The surface this nanobody covers is made of two helices and their neighboring loops, with hydrophobic side chains set among charged ones. It belongs to a rodent 14-3-3 domain-containing protein. Every structure and binding effect described here is computed, and none is measured.

Target sequence: MEKTELIQKAKLAEQAERYDDMATCMKAVTEQGAELSNEERNLLSVAYKNVPGGSSRASSRKPTPPTRSCS

Starting nanobody: QVQLVESGGGLVQAGGSLRLSCAASERLSSIAFMGWFRQAPGKEREFVAAIDLVLDDTDYADSVKGRFTISRDNNKNTISLQMNSLKPEDTAVYYCAATKIYRDEPRVETFSHWGQGTQVTVSS

Residues are numbered sequentially along each chain, not by an antibody scheme. At the start, the nanobody's CDR1 loop meets target Arg41, CDR2 lies on Leu44 and Tyr48, and CDR3 reaches Lys27 and Thr30. All three loops touch target Arg57. Each mutant is made from the template, meaning the best design so far.

The first mutant, Ser30Arg/Ile31Leu/Ile101Thr, is expected to be a weaker binder. Little changes in CDR1: position 30 still grazes target Arg41, and position 31 keeps its backbone hydrogen bond to it. In CDR3, Ile101 rests on target Gly33 and Ala34, while the smaller threonine reaches only Gly33. Next door, binder Tyr102 loses its hydrogen bonds to target Ala34 and Arg57, and Arg103 loses its own to Arg57. A loosened CDR3 is a plausible cause, though no mutation is tested alone.

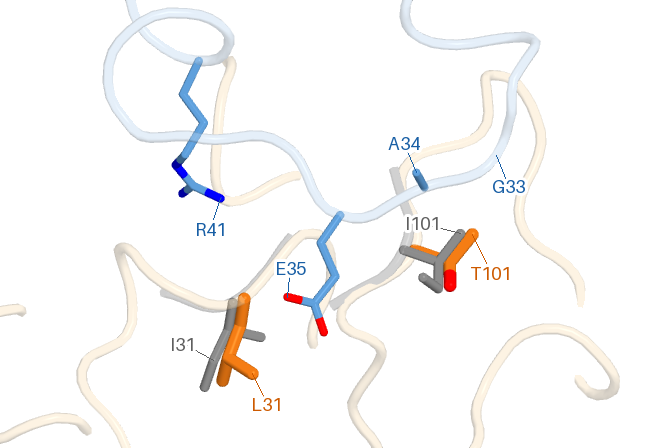
Ile101Thr and Ile31Leu, with old side chains in gray, new ones in orange, and target Gly33, Ala34, Glu35 and Arg41 in blue. These views use one predicted model apiece and draw its polar contacts as dashes; a bond that most other predictions lack is treated as absent in the text.

Ala32Ile/Leu55Ile brings a large predicted loss. In the template, binder Ala32 brushes target Arg41, and Leu55 sits against target Leu44 and Tyr48. Both replacements are hydrophobic and branch close to the backbone. The mutant has no reliably modelled position on the target, and the old contacts do not explain why.

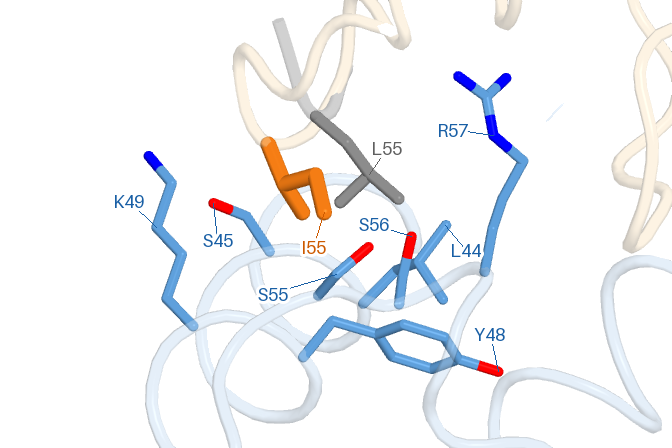
Leu55Ile beside target Leu44, Ser45, Tyr48, Lys49 and Arg57.

With Asp52Phe alone, predicted affinity decreases sharply. This CDR2 aspartate lies against target Arg57 and forms a salt bridge with it. Phenylalanine removes the charge and puts a bulky ring in a polar spot, either of which may be why no convincing complex emerges.

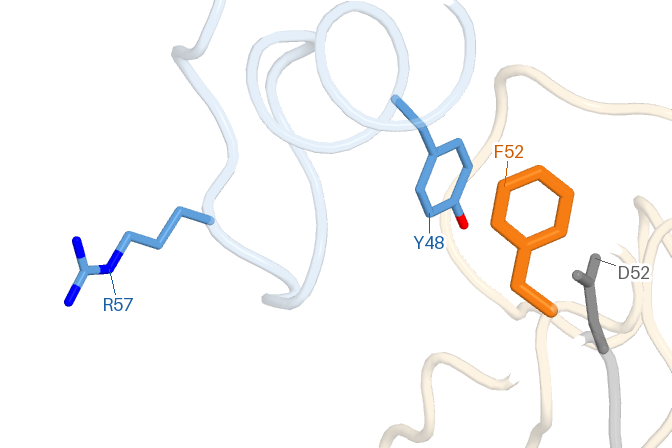
Asp52Phe with target Tyr48 and Arg57.

Leu55Phe/Tyr102Ser/Arg103Gln is expected to reduce affinity greatly. Binder Tyr102 nestles among target Thr30, Leu36 and Leu44 and hydrogen-bonds to Arg57, and serine is far too small to fill that space. Meanwhile, phenylalanine adds bulk against target Leu44 and Tyr48, and glutamine replaces a residue whose backbone bonds to Arg57. The missing tyrosine ring is a reasonable suspect, but the mutant's placement is uncertain and the effects cannot be separated.

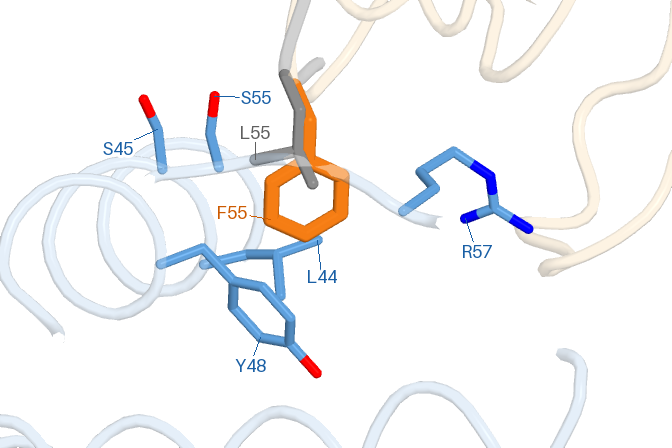
Leu55Phe, overlaid on the template's pose, near target Leu44, Ser45, Tyr48 and Arg57.

Phe33Leu/Asp52Phe/Arg103Tyr is expected to be a much weaker binder. All three original residues engage target Arg57: Phe33 by packing, Asp52 by a salt bridge and Arg103 through its backbone. No dependable binding mode is found. Since Asp52Phe gives a large predicted loss by itself, this result says little about the other two mutations.

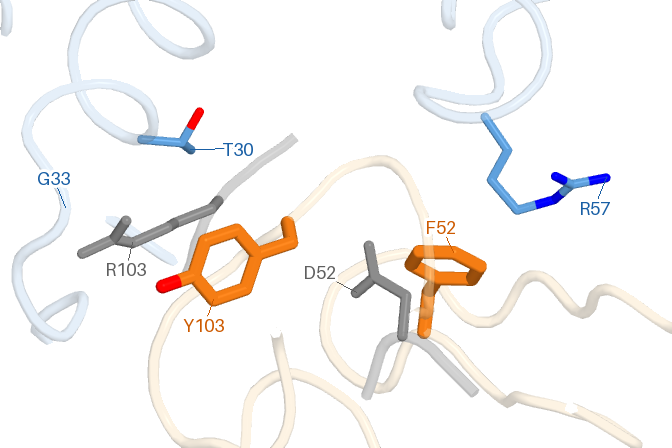
Asp52Phe and Arg103Tyr with target Thr30, Gly33 and Arg57.

For Asp52Asn/Asp104Gly, predicted affinity decreases. Binder Asp104 sits near the like charge of target Glu31, but it also makes a salt bridge with Lys27 and hydrogen bonds to Thr30 and Arg57. Neither Gly104 nor Asn52 keeps a steady contact, and binder Phe33 and Asp57 let go of target Arg57 too. Removing the acidic partners of Lys27 and Arg57 seems to cost more than any relief from repulsion returns.

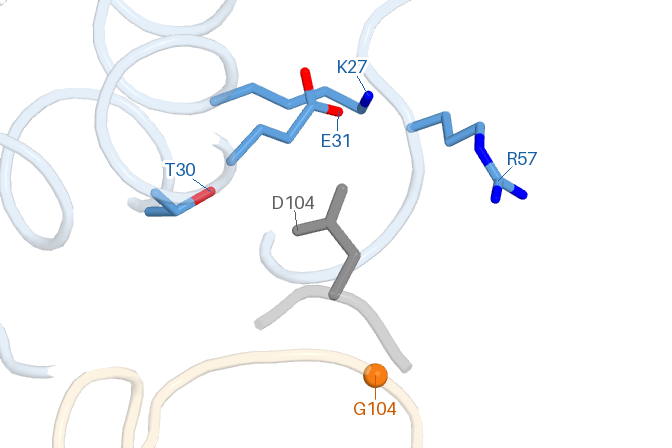
Asp104Gly with target Lys27, Thr30, Glu31 and Arg57.

Ile31Leu/Leu55Ile/Arg103Pro gives a predicted gain and becomes the template. Binder Ile55 keeps the packing against target Leu44 and Tyr48 and also reaches Arg57. Leu31 and Pro103 preserve the backbone hydrogen bonds to target Arg41 and Arg57, respectively, and proline may stiffen CDR3. Binder Phe33 and Asp52 lose their hold on Arg57, so that salt bridge appears dispensable here. The credit belongs to the three mutations as a set.

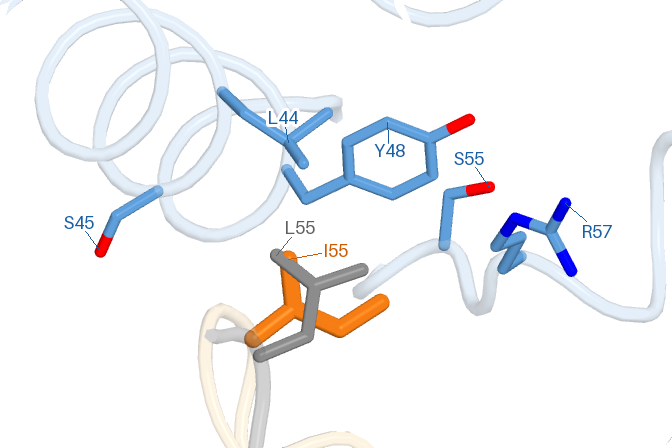
Leu55Ile among target Leu44, Ser45, Tyr48, Ser55 and Arg57.

On this template, Ala32Ile is expected to enhance affinity, and it is carried forward. Where alanine only skims target Arg41, isoleucine lightly touches Leu36 and Leu44 as well, and the whole nanobody shifts. Binder Leu53 gains a backbone hydrogen bond to target Arg41, while Ile55 moves off Leu44 and onto Ser45 and Lys49. Binder Val54 leaves target Arg41, and Lys100 leaves target Glu35.

The benefit probably comes from this reseating more than from the isoleucine's own light contacts. Ile32 and Ile55 together gave a large predicted loss earlier, so their value appears to depend on Leu31, Pro103 or both.

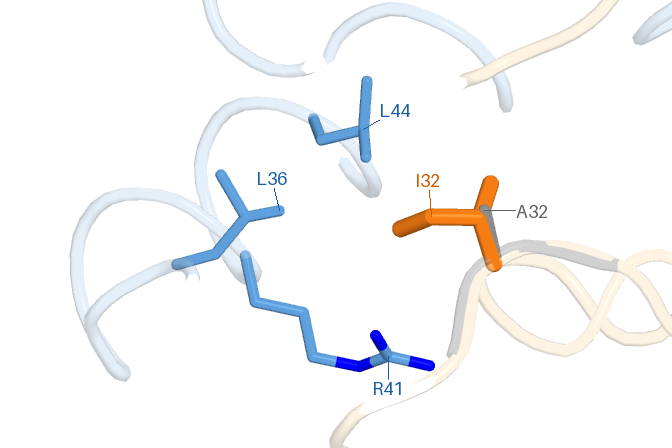
Ala32Ile, with the previous binder overlaid on the new pose, beside target Leu36, Arg41 and Leu44.

Val54Ser/Tyr102Trp produces a steep predicted loss. In the shifted template, binder Val54 presses on target Leu44 and Ser45, while Tyr102 fits among target Lys27, Thr30, Leu44, Tyr48 and Ser55, hydrogen-bonding to Thr30 and Ser55. Serine offers less hydrophobic surface, and tryptophan may be too large for the tyrosine's niche. Either could explain why the mutant cannot be placed with confidence.

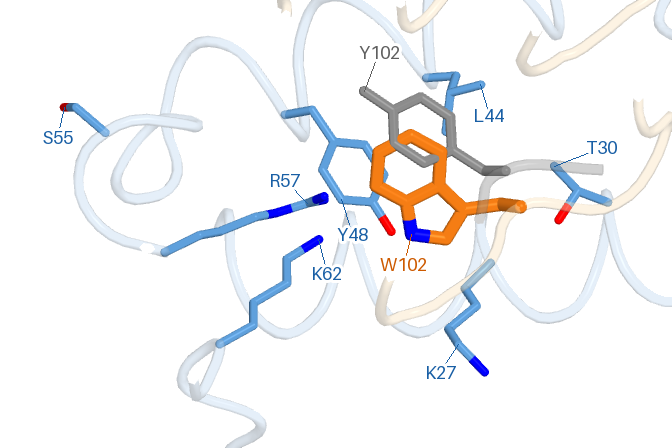
Tyr102Trp surrounded by target Lys27, Thr30, Leu44, Tyr48 and Ser55.

Ile32Glu/Asp57Ser is expected to be a far weaker binder, and its position on the target is unresolved. Glutamate at binder position 32 could in principle pair with target Arg41, but it also brings a charge close to hydrophobic Leu36 and Leu44. That mismatch is a possible cause. Binder Asp57 only grazes target Gly54 and Ser55, although its replacement may matter too.

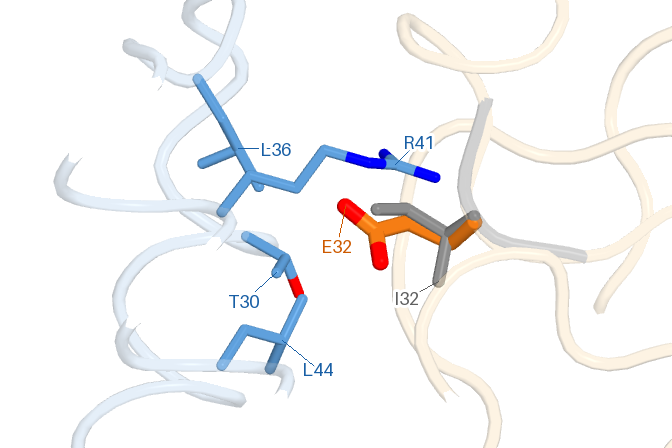
Ile32Glu, superimposed on the template's pose, with target Thr30, Leu36, Arg41 and Leu44.

The single mutation Phe33Ile is expected to reduce affinity severely, leaving no trustworthy complex. Binder Phe33 makes only glancing contact with target Ser55, which does not account for so large an effect. The ring may instead support the nanobody's own loops.

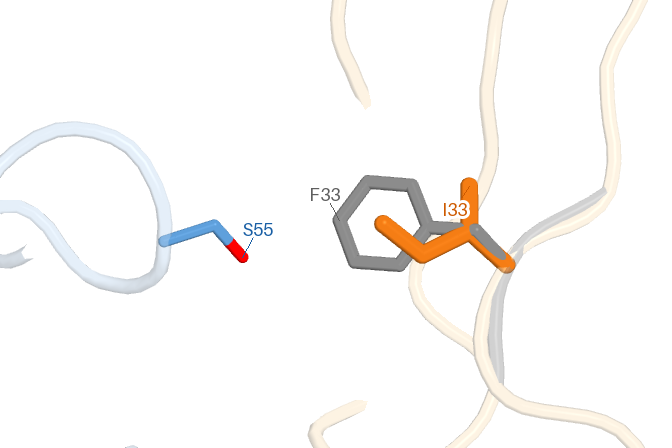
Phe33Ile, placed on the template's pose, near target Ser55.

With Ile101Trp, predicted affinity again decreases greatly. Binder Ile101 lies against target Glu31, right beside the closely fitted Tyr102 in CDR3. No clear binding mode survives the change, perhaps because the much larger indole cannot fit without displacing the loop.

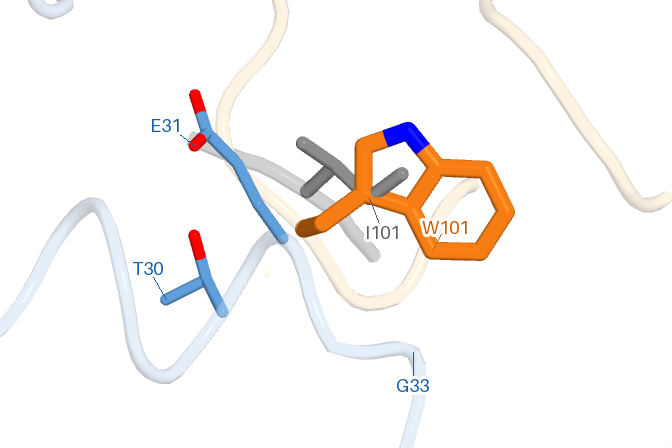
Ile101Trp next to target Thr30, Glu31 and Gly33.

Val54Arg/Ile55Gln leads to a large predicted loss. These CDR2 residues cover one face of a target helix, Val54 on Leu44 and Ser45, and Ile55 on Ser45, Tyr48 and Lys49. Long polar side chains probably suit that face less well than compact hydrophobic ones, and arginine adds positive charge near target Arg41. The mutant's own contacts are too uncertain to confirm this.

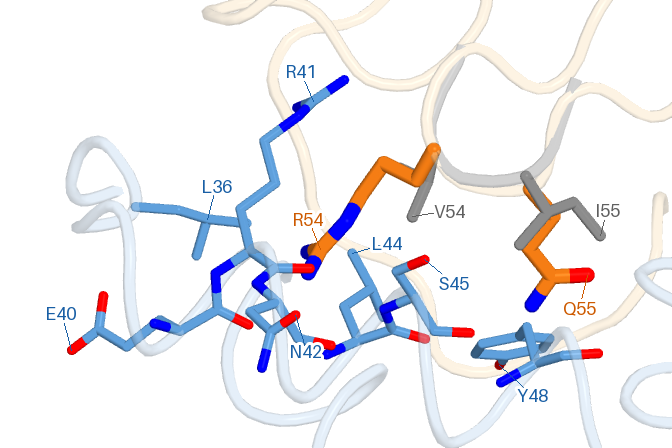
Val54Arg and Ile55Gln, overlaid on the template's pose, with target Arg41, Leu44, Ser45 and Tyr48.

Ser29Thr/Leu53Trp/Pro103Ala is expected to be a much weaker binder, with no well-defined pose. Binder Ser29 and Leu53 both hydrogen-bond to target Arg41 through their backbones, and Pro103 just reaches target Lys27. Backbone bonds can survive a new side chain, but added bulk might move them out of line, and alanine lacks proline's rigidity. Which change matters most is unknown.

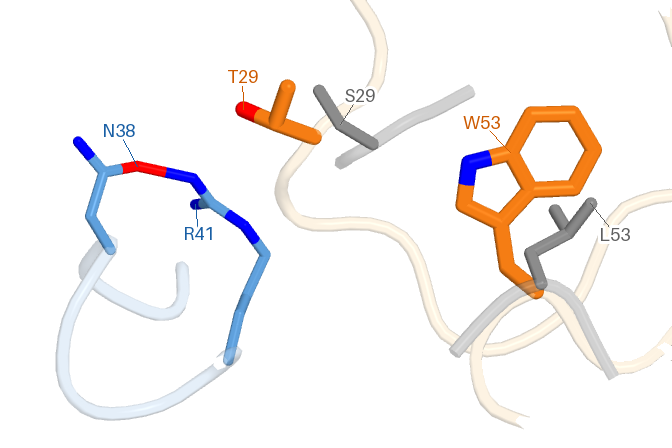
Ser29Thr and Leu53Trp near target Asn38 and Arg41.

For Glu109Ser/Thr110Ser, predicted affinity increases, and the mutant becomes the template. Neither CDR3 position has a steady contact with the target before or after. The visible gain is at binder Tyr102, whose backbone now hydrogen-bonds to target Lys27. The smaller, neutral side chains may let the loop settle differently, though the contacts do not show how.

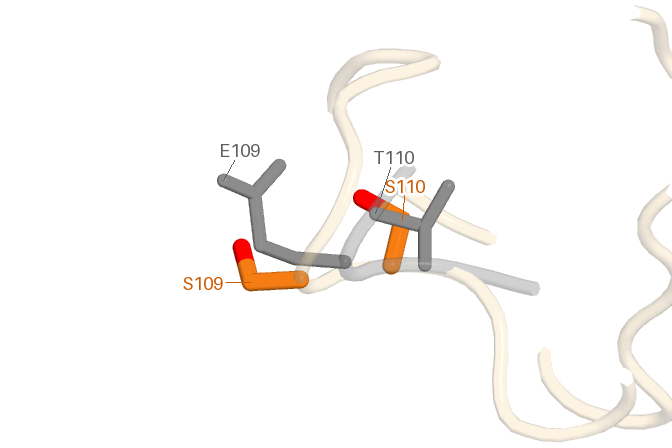
Glu109Ser and Thr110Ser, with no target residue close enough to draw.

Asp59Glu/Tyr102Phe/Pro103Asn is expected to reduce affinity sharply. Binder Tyr102 packs against target Lys27, Leu44 and Tyr48, and phenylalanine keeps the ring but drops the hydroxyl. Asparagine frees the backbone at position 103, at the edge of target Lys27, while binder Asp59 has no lasting target contact. An altered CDR3 is a plausible explanation, but there is no credible pose to inspect and no mutation is isolated.

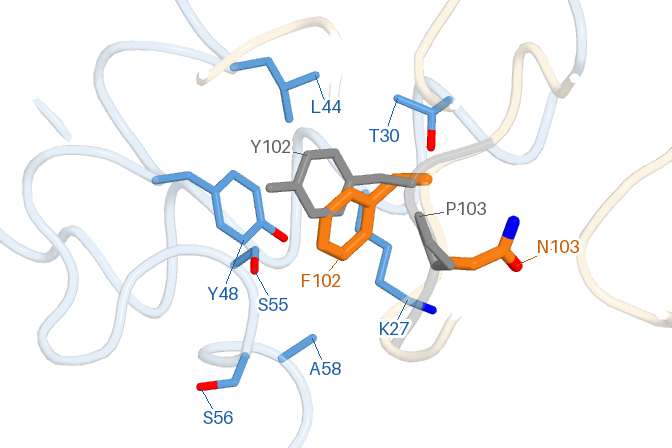
Tyr102Phe and Pro103Asn with target Lys27, Thr30, Leu44, Tyr48 and Ser55.

The best design overall carries Ile31Leu/Ala32Ile/Leu55Ile/Arg103Pro/Glu109Ser/Thr110Ser. It is expected to be a far stronger binder than the starting nanobody, and its interface is modelled with confidence.

Final sequence: QVQLVESGGGLVQAGGSLRLSCAASERLSSLIFMGWFRQAPGKEREFVAAIDLVIDDTDYADSVKGRFTISRDNNKNTISLQMNSLKPEDTAVYYCAATKIYPDEPRVSSFSHWGQGTQVTVSS

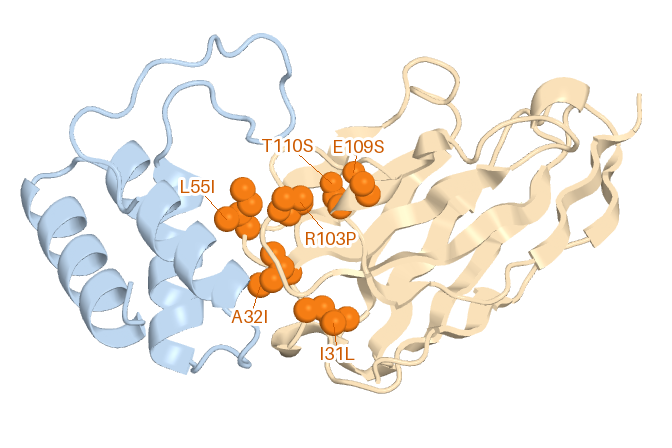
The final complex, with the target in pale blue, the binder in pale orange and side chains that differ from the start as orange spheres.

Against this target, the predictions favor compact hydrophobic residues, Val54 and Ile55, over the helix bearing target Leu44, Ser45, Tyr48 and Lys49. In CDR3 they favor Tyr102 packed against target Lys27, Leu44 and Tyr48, Ile101 against target Glu31, and an acidic Asp104 paired with Lys27. Target Arg41 is held by the backbones of binder positions 29, 31 and 53, despite the like charge of framework Arg72 nearby. Residues with little or no contact also seem to count: the favored combination has Ile32, Phe33, Pro103 and serines at 109 and 110.

The predictions argue against a bulky aromatic at binder position 52 or 101, and against trading the ring of Phe33 for isoleucine. With less certainty, since the mutations come in groups, they also disfavor polar or charged residues at 32, 54 and 55, replacing Tyr102, and removing the charge at 104. These preferences depend on context, so a mutation that fares poorly in one combination can be worth revisiting once the neighboring loops have changed.